# Substitutions in an antibody against a bacterial alpha/beta hydrolase

The target, an alpha/beta hydrolase from Bacteria candidate phyla, possibly one domain of it: MKSIIIIHGIGGYAGIHWQGWLADELEKLDYNVLMPEMPEADNPDRSEWLSTIKNLLKNVELKDLIIVGHSLGVTTALDFIEQSDQRINGLVSVSGFAEDYGAELNGEFLKQKNLDFKKIRDNLSWLQYYMEMTIPMLPKKP

The starting antibody Fv: VH: QVQLQESGPGLVAPSQSLSITCTVSGFFLTDFRVNWVRQPPGKGLEWLGMISYTGTEYYNSALKSRLSISKDNSKSQVFLKMNSLHTDDTARYYCARGEFGPIDYWGQGTTVTVSS VL: DIVLTQSPASLSASVGETVTITCRASGNVLVKLAWYQQKQGKSPQLLVYYVDMLADGVPSRFSGSGSGTQYSLKINSLQPDDFGSYYCQHENKISTFGGGTKLEIK

The predicted pose of the binder on its target:
């Protein structure tokens, strides 16, 4: 069974924006979809978000796992992939970044620790990047 | 505040159909799933089905041939229909909100008695 | 469809004790396991989802654990308000509930 985890960004919640619609569509295709509520979404802590994902995924087959991240959710995904002892199938980055000049808090995450992108690439089978405007018009969620 | 309220017929004869309306407030049906769950007297919870954000319907495999779930987003209503009732269908019927997976808010339920 | 078998079916315990309720699945639930509490005459309430993630407002004396087909809900330092019935659920597009565990005061 292929699993997909969808990680929302700062100020988000499980199912925000297009994510609920995506979860619904993926579930129709028989994916195991995980969409956790990240702790303190309005004032996130990089290590706390990483710990949340590590705990959730501890019993998931990582070679079959696809991670979908939005914004800061992508940074958390990159942290997880970098530290993984196992290879992850894929990452979908939505409005995410490796070098971010966008939101101030996301920049603070990157300043705290440099990411080893060679290790990240070695731990992924594939990566797909989207800007938010290239995804179907956001569902009627605020 | 989130509320769900079931409205059903109370007493129904065997072989007839059951219709229950769930009226919701405090959230939009386009943002959340709604589940139907029943509980026979003195027994456990039995999941009946769910209607998703986009209107996709899923049903308990054992009951699927007798169940229909629909909704009207603009009226904030979700509907359960069950055909060919048996006395075993006597239960308290709940509608309940889910985010994705877990059910976070439950209605108080409505009791349906199937009896001659 | 996944069948969930809860044990014990009933359990007696005293205030202040620690109890553990188990839920065995007929197949892999793929992290999608939740626990609900139902007090006598009331609607169920969510306690735990994704095996061990506590719902908002749930005291930390509740905890979930498990992997594969074996799952547990642990209640530390039982309070008078904790007595009632507990249900595990496999929370997929098609869901199932366990048979329940009734927790009674000794």
């Amino acid at each position: 069974m292929k699993s997909i985890i969808i990680i929302h960004g700062i100020g988000g919640y499980a199912g925000i924006h297009w994510q609920g619609w995506l979860a619904d569509e993926l579930e129709k295709l028989d994916y195991n979809v995980l969409m956790p509520e990240m702790p303190e979404a309005d004032n996130p802590d990089r290590s706390e978000w990483l710990s949340t994902i590590k705990n959730l995924l501890k019993n998931v087959e990582l070679k079959d796992l696809i991670i979908v991240g939005h914004s800061l959710g992508v940074t958390t995904a990159l942290d997880f992939i970098e530290q993984s002892d196992q290879r992850i199938n894929g990452l979908v980055s939505v409005s995410g970044f490796a070098e971010d000049y966008g939101a101030e808090l996301n920049g603070e995450f990157l300043k705290q620790k440099n990411l080893d992108f060679k290790k990240i690439r070695d731990n992924l089978s594939w990566l797909q990047y989207y800007m938010e405007m290239t995804i179907p018009m956001l569902p009627k969620k605020p | 505040q989130v509320q769900l309220q079931e409205s059903g017929p109370g007493l129904v004869a065997p072989s007839q159909s059951l219709s229950i309306t769930c009226t919701v407030s405090g959230f939009f049906l386009t943002d959340f799933r709604v589940n139907w769950v029943r509980q026979p007297p003195g027994k456990g919870l039995e999941w009946l089905g769910m209607i998703s954000y986009t209107g996709t319907e899923y049903y308990n495999s054992a009951l699927k041939s007798r169940l229909s779930i629909s909704k009207d987003n603009s009226k904030s209503q979700v509907f359960l229909k069950m055909n060919s009732l048996h006395t075993d269908d006597t239960a308290r019927y709940y509608c309940a909100r889910g985010e994705f997976g877990p059910i976070d808010y439950w209605g108080q339920g409505t009791t349906v008695t199937v009896s001659s | 469809d996944i069948v969930l078998t809860q044990s014990p079916a009933s359990l007696s315990a005293s205030v202040g004790e620690t109890v553990t309720i188990t839920c065995r699945a007929s197949g892999n639930v793929l992290v999608k396991l939740a626990w609900y509490q139902q007090k006598q005459g009331k609607s169920p309430q969510l306690l735990v989802y994704y095996v061990d993630m506590l719902a908002d407002g749930v005291p930390s004396r509740f905890s979930g654990s498990g992997s594969g087909t074996q799952y547990s809900l642990k209640i530390n330092s039982l309070q008078p308000d904790d007595f009632g019935s507990y249900y595990c659920q496999h929370e997929n597009k098609i869901s199932t509930f366990g048979g329940g565990t009734k927790l009674e005061i000794k």

The site includes a helical face bearing D24, E27 and K28, a strand from N32 to L34, the following loop from M35 to E37, and a second helix bearing N55, L56 and K58. The heavy chain mainly meets the first helix, and the light chain the strand, loop and second helix.

Nothing here is measured in a lab: structures and outcomes alike are computed predictions. Antibody residues are marked heavy or light and numbered sequentially along each chain; unmarked residues are the target's. Each round is compared with the reference, the best design so far.

## Round 1: heavy D31Y

Heavy D31, in CDR-H1, only grazes K141. What happens with a large aromatic here?

Prediction: binding is essentially unchanged, and the starting design remains the reference. Tyrosine merely brushes H17, apparently trading one marginal contact for another.

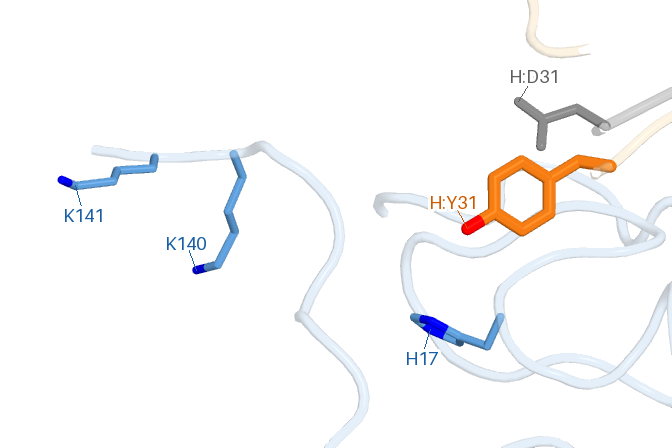
Heavy D31Y near H17, K140 and K141, with the old side chain gray, the new one orange and target residues blue. These views use one predicted model apiece and draw its polar contacts as dashes; the description keeps to bonds found in a majority of the models.

## Round 2: light Y49A

Light Y49, a framework residue, makes faint contact with E37. Does removing its ring matter?

Prediction: binding is improved, and light Y49A enters the reference. Alanine has no lasting target contact, but heavy D31 and heavy F32 now pack against Y13, the former also hydrogen bonding to it. Hydrogen bonds from heavy T56 to K28 and light L30 to N32 disappear. Any benefit seems indirect, perhaps a shift in how the antibody sits.

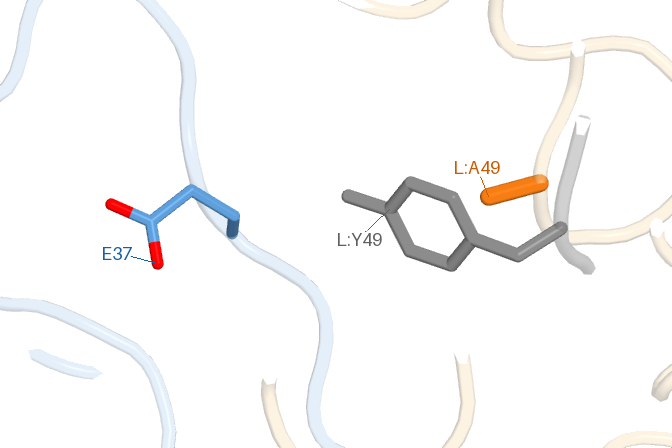
Light Y49A, shown with E37.

## Round 3: heavy Y53H

Heavy Y53, in CDR-H2, lies against G15, G20, D24 and M35, and its backbone hydrogen bonds to D24. How does a smaller, more polar ring compare?

Prediction: affinity is lower, so tyrosine stays. Histidine keeps the packing on G20 and D24 but loses the rest. Glycines leave the target's backbone exposed, and a broad ring probably covers that surface better.

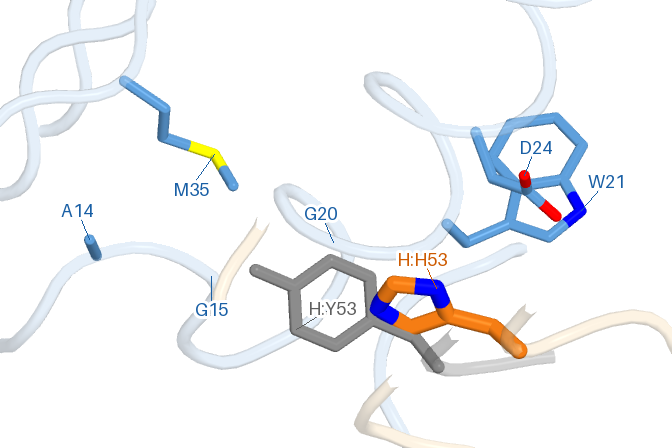
Heavy Y53H, shown with G15, G20, D24 and M35.

## Round 4: heavy R33Y

Heavy R33, in CDR-H1, forms salt bridges with D24 and E27. What does tyrosine do in its place?

Prediction: binding is greatly reduced, and arginine is kept. Tyrosine hardly reaches D24, and heavy Y53 and heavy T54 lose their backbone hydrogen bonds to that residue. Light K32 pairs with E27, but this apparently cannot replace a positive charge serving both carboxylates.

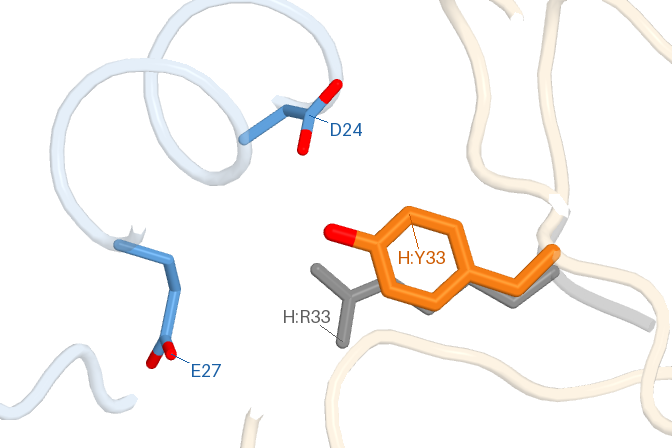
Heavy R33Y, shown with D24 and E27.

## Round 5: heavy E99Q

Heavy E99, in CDR-H3, rests against E37, which is also negative. What follows from making it neutral?

Prediction: affinity is about the same, and the reference stands. Glutamine hydrogen bonds to E37 and packs against A14. The repulsion may be mild, or its relief may be offset by light E91 now lying near E27.

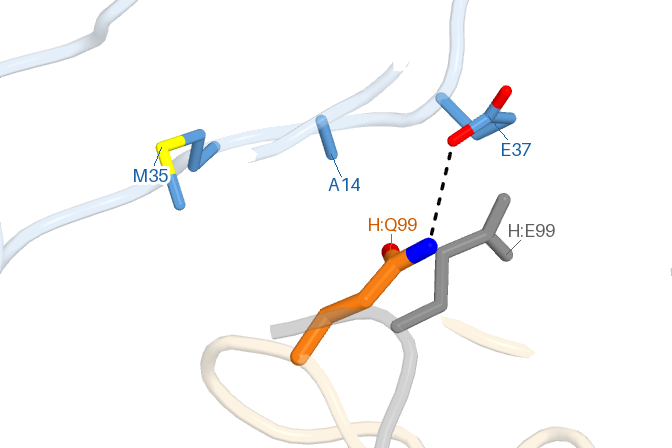
Heavy E99Q, shown with A14, M35 and E37.

## Round 6: heavy S52Y

Heavy S52, in CDR-H2, hydrogen bonds to D24. How does a much larger hydroxyl-bearing residue fare?

Prediction: the substitution weakens binding and is dropped. Tyrosine packs against D24 and K28 and hydrogen bonds to E27, but the bond to D24 is gone. Heavy D31 also leaves Y13, and heavy Y53 leaves G15, suggesting that the bulk displaces its neighbors.

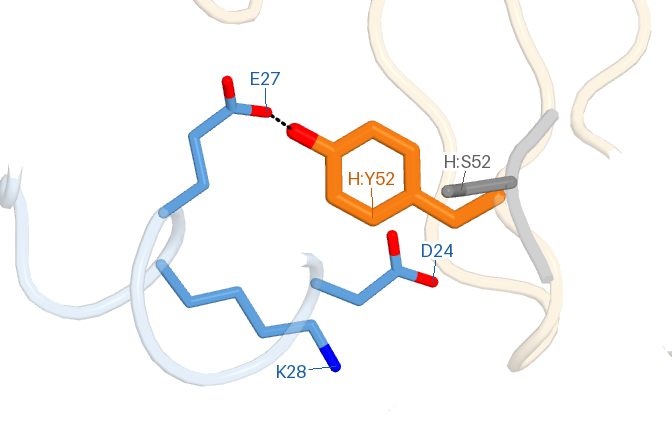
Heavy S52Y, shown with D24, E27 and K28.

## Round 7: heavy R33L

The reference still has heavy R33 bridging D24 and E27. What about an aliphatic side chain there?

Prediction: binding is reduced, so arginine remains. Leucine makes no stable target contact, and heavy Y53 and heavy F100 both lose M35. Both replacements at this position remove the positive charge, the likely common cause.

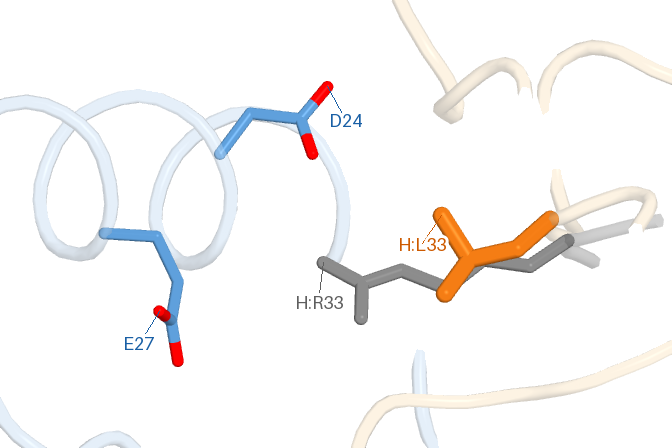
Heavy R33L, shown with D24 and E27.

## Round 8: heavy Y53S

Heavy Y53 covers G15, G20, D24 and M35. What happens when a small polar residue takes over?

Prediction: affinity is lower, and the reference is retained. Serine preserves the backbone hydrogen bond to D24 and adds one from its side chain, but gives up the packing. Together with histidine, this suggests that coverage matters more here than extra hydrogen bonding.

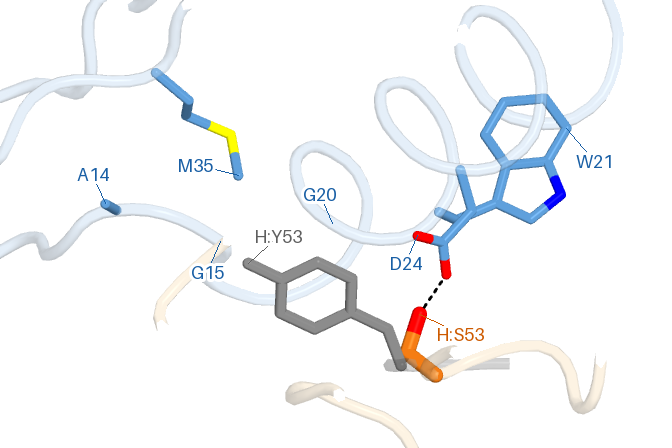
Heavy Y53S, shown with G15, G20, D24 and M35.

## Round 9: light M53V

Light M53, in CDR-L2, has only glancing contact with E37, T52 and L56. Does a shorter, branched residue make a difference?

Prediction: binding is reduced, so methionine stays. Valine just skims N55, while light Y50 loses its packing on P36 and its hydrogen bond to the M35 backbone. Methionine may matter mainly by supporting that neighbor.

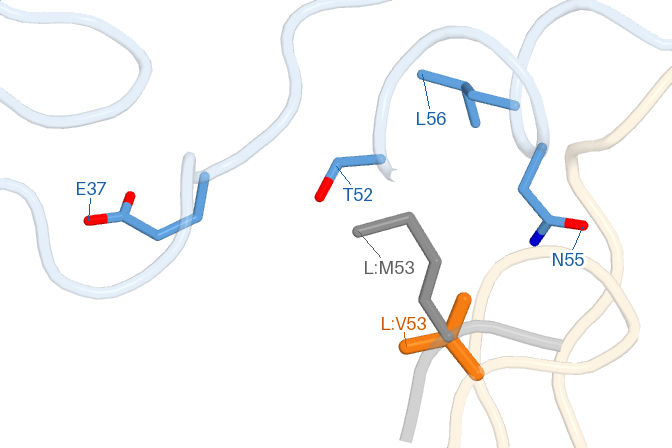
Light M53V, shown with E37, T52, N55 and L56.

## Round 10: light Y50G

Light Y50, in CDR-L2, packs against P36 and L56 and hydrogen bonds to the M35 backbone. What is the effect of deleting its side chain?

Prediction: the substitution weakens binding and is set aside. Glycine holds no target contact, and light K32 loses its packing on L34. Tyrosine probably suits this spot by offering both a ring for nonpolar surfaces and a hydroxyl for the backbone.

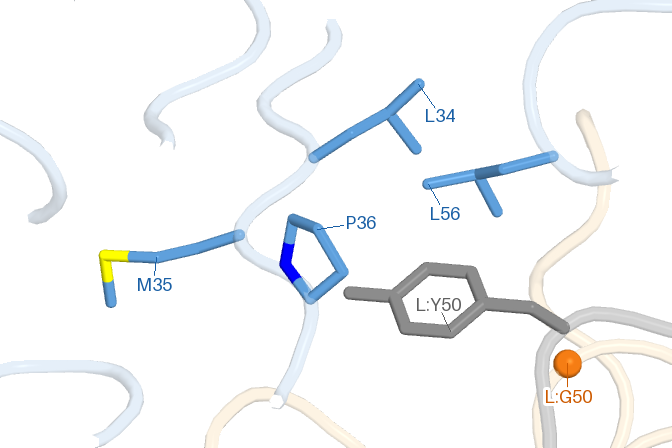
Light Y50G, shown with L34, M35, P36 and L56.

## Round 11: light D52S

Light D52, in CDR-L2, hydrogen bonds to N55 and forms a salt bridge with K58. How does uncharged serine compare?

Prediction: binding is effectively unchanged, leaving the reference as it is. Both interactions vanish, while light M53 settles against L56 and light S67 against N59. These contacts may compensate, or the salt bridge may contribute little, as is common for exposed charge pairs.

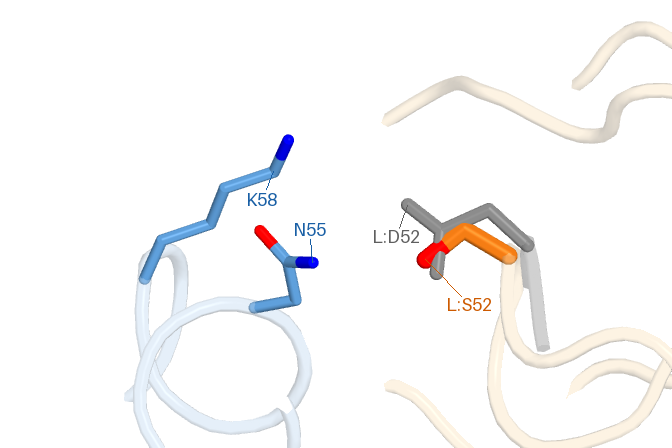
Light D52S, shown with N55 and K58.

## Round 12: heavy F100V

Heavy F100, in CDR-H3, packs against A23, E27, V33 and M35. What does a smaller hydrophobic residue do?

Prediction: affinity is higher, and heavy F100V joins light Y49A in the reference. Valine touches just V33 and M35. Light L30 regains its backbone hydrogen bond to N32, and light V31 moves from L34 to L56. Valine may retain the useful nonpolar contacts while letting the light chain settle better.

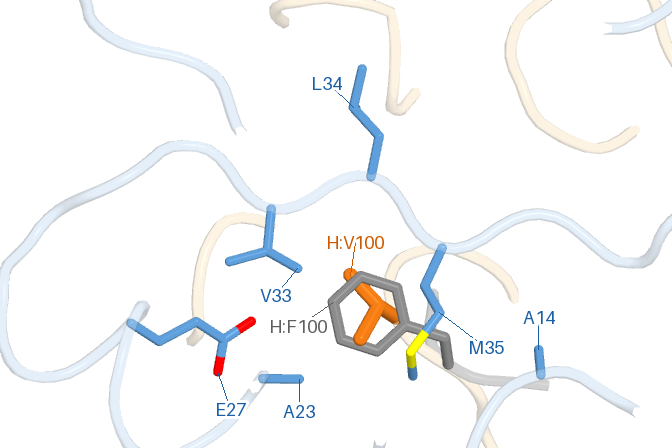
Heavy F100V, shown with A23, E27, V33 and M35.

## Round 13: light A49Y

Light A49 has no lasting contact with the target. What does restoring tyrosine do now that heavy V100 is present?

Prediction: affinity is about level, so alanine is kept. Tyrosine hydrogen bonds to the E37 backbone, and heavy E99 packs against E37. Alanine's earlier advantage thus seems to depend on the rest of the design; the contacts do not clearly show why.

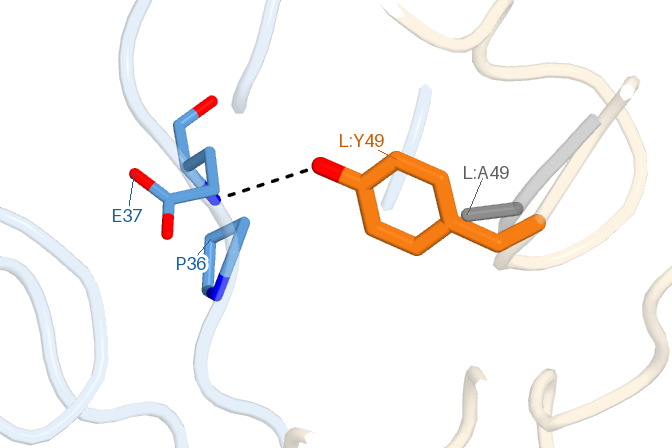
Light A49Y, shown with P36 and E37.

## Round 14: heavy E99Q

Heavy E99 still sits near the like charge of E37. How does glutamine fare alongside heavy V100?

Prediction: binding is again about the same, and glutamate stays. Glutamine hydrogen bonds to E37 with no other contact changes, suggesting that this repulsion costs little.

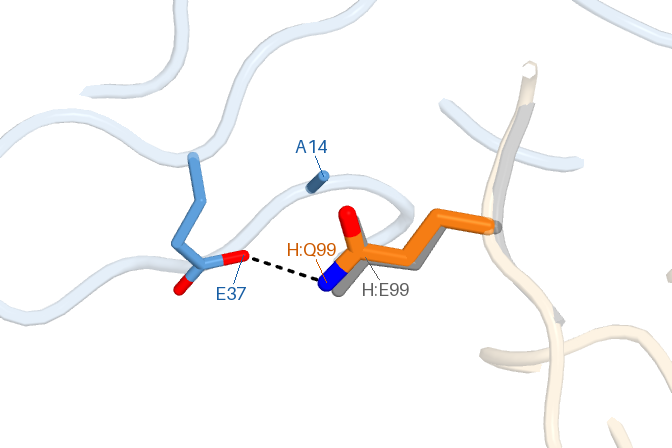
Heavy E99Q, shown with A14 and E37.

## The resulting design

The best design carries light Y49A and heavy F100V. Its interface is modelled with confidence, and its predicted binding is much stronger than the starting design's.

Its sequence: VH: QVQLQESGPGLVAPSQSLSITCTVSGFFLTDFRVNWVRQPPGKGLEWLGMISYTGTEYYNSALKSRLSISKDNSKSQVFLKMNSLHTDDTARYYCARGEVGPIDYWGQGTTVTVSS VL: DIVLTQSPASLSASVGETVTITCRASGNVLVKLAWYQQKQGKSPQLLVAYVDMLADGVPSRFSGSGSGTQYSLKINSLQPDDFGSYYCQHENKISTFGGGTKLEIK

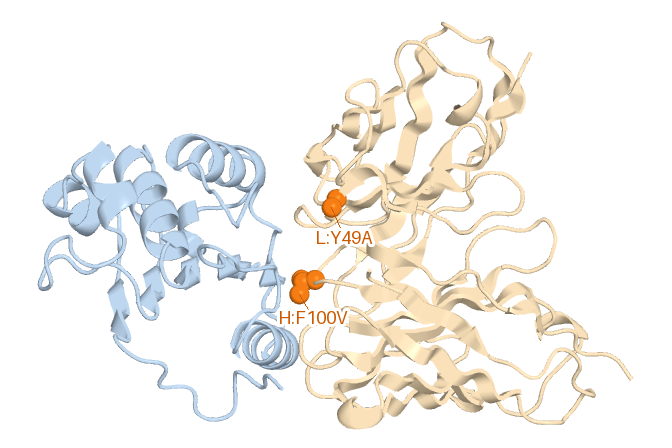
The final complex, with the target pale blue, the antibody pale orange and the side chains that differ from the start as orange spheres.

## What this target wants

On the acidic helix, the predictions favor positively charged heavy R33 between D24 and E27, small polar heavy S52 at D24, and the broad ring of heavy Y53 over G20, D24 and M35. Against V33 and M35, they prefer compact, hydrophobic heavy V100 to phenylalanine. Over P36 and L56 they favor aromatic light Y50, with long, flexible light M53 nearby.

Light 49 accepts alanine or tyrosine once heavy V100 is present, and the substitutions tried at heavy 31, heavy 99 and light 52 make little predicted difference. Light L30, light K32, light K93 and heavy T54 also contact the target but are untested.

The predictions argue against removing the charge at heavy 33, adding bulk at heavy 52, or shrinking heavy 53, light 50 or light 53.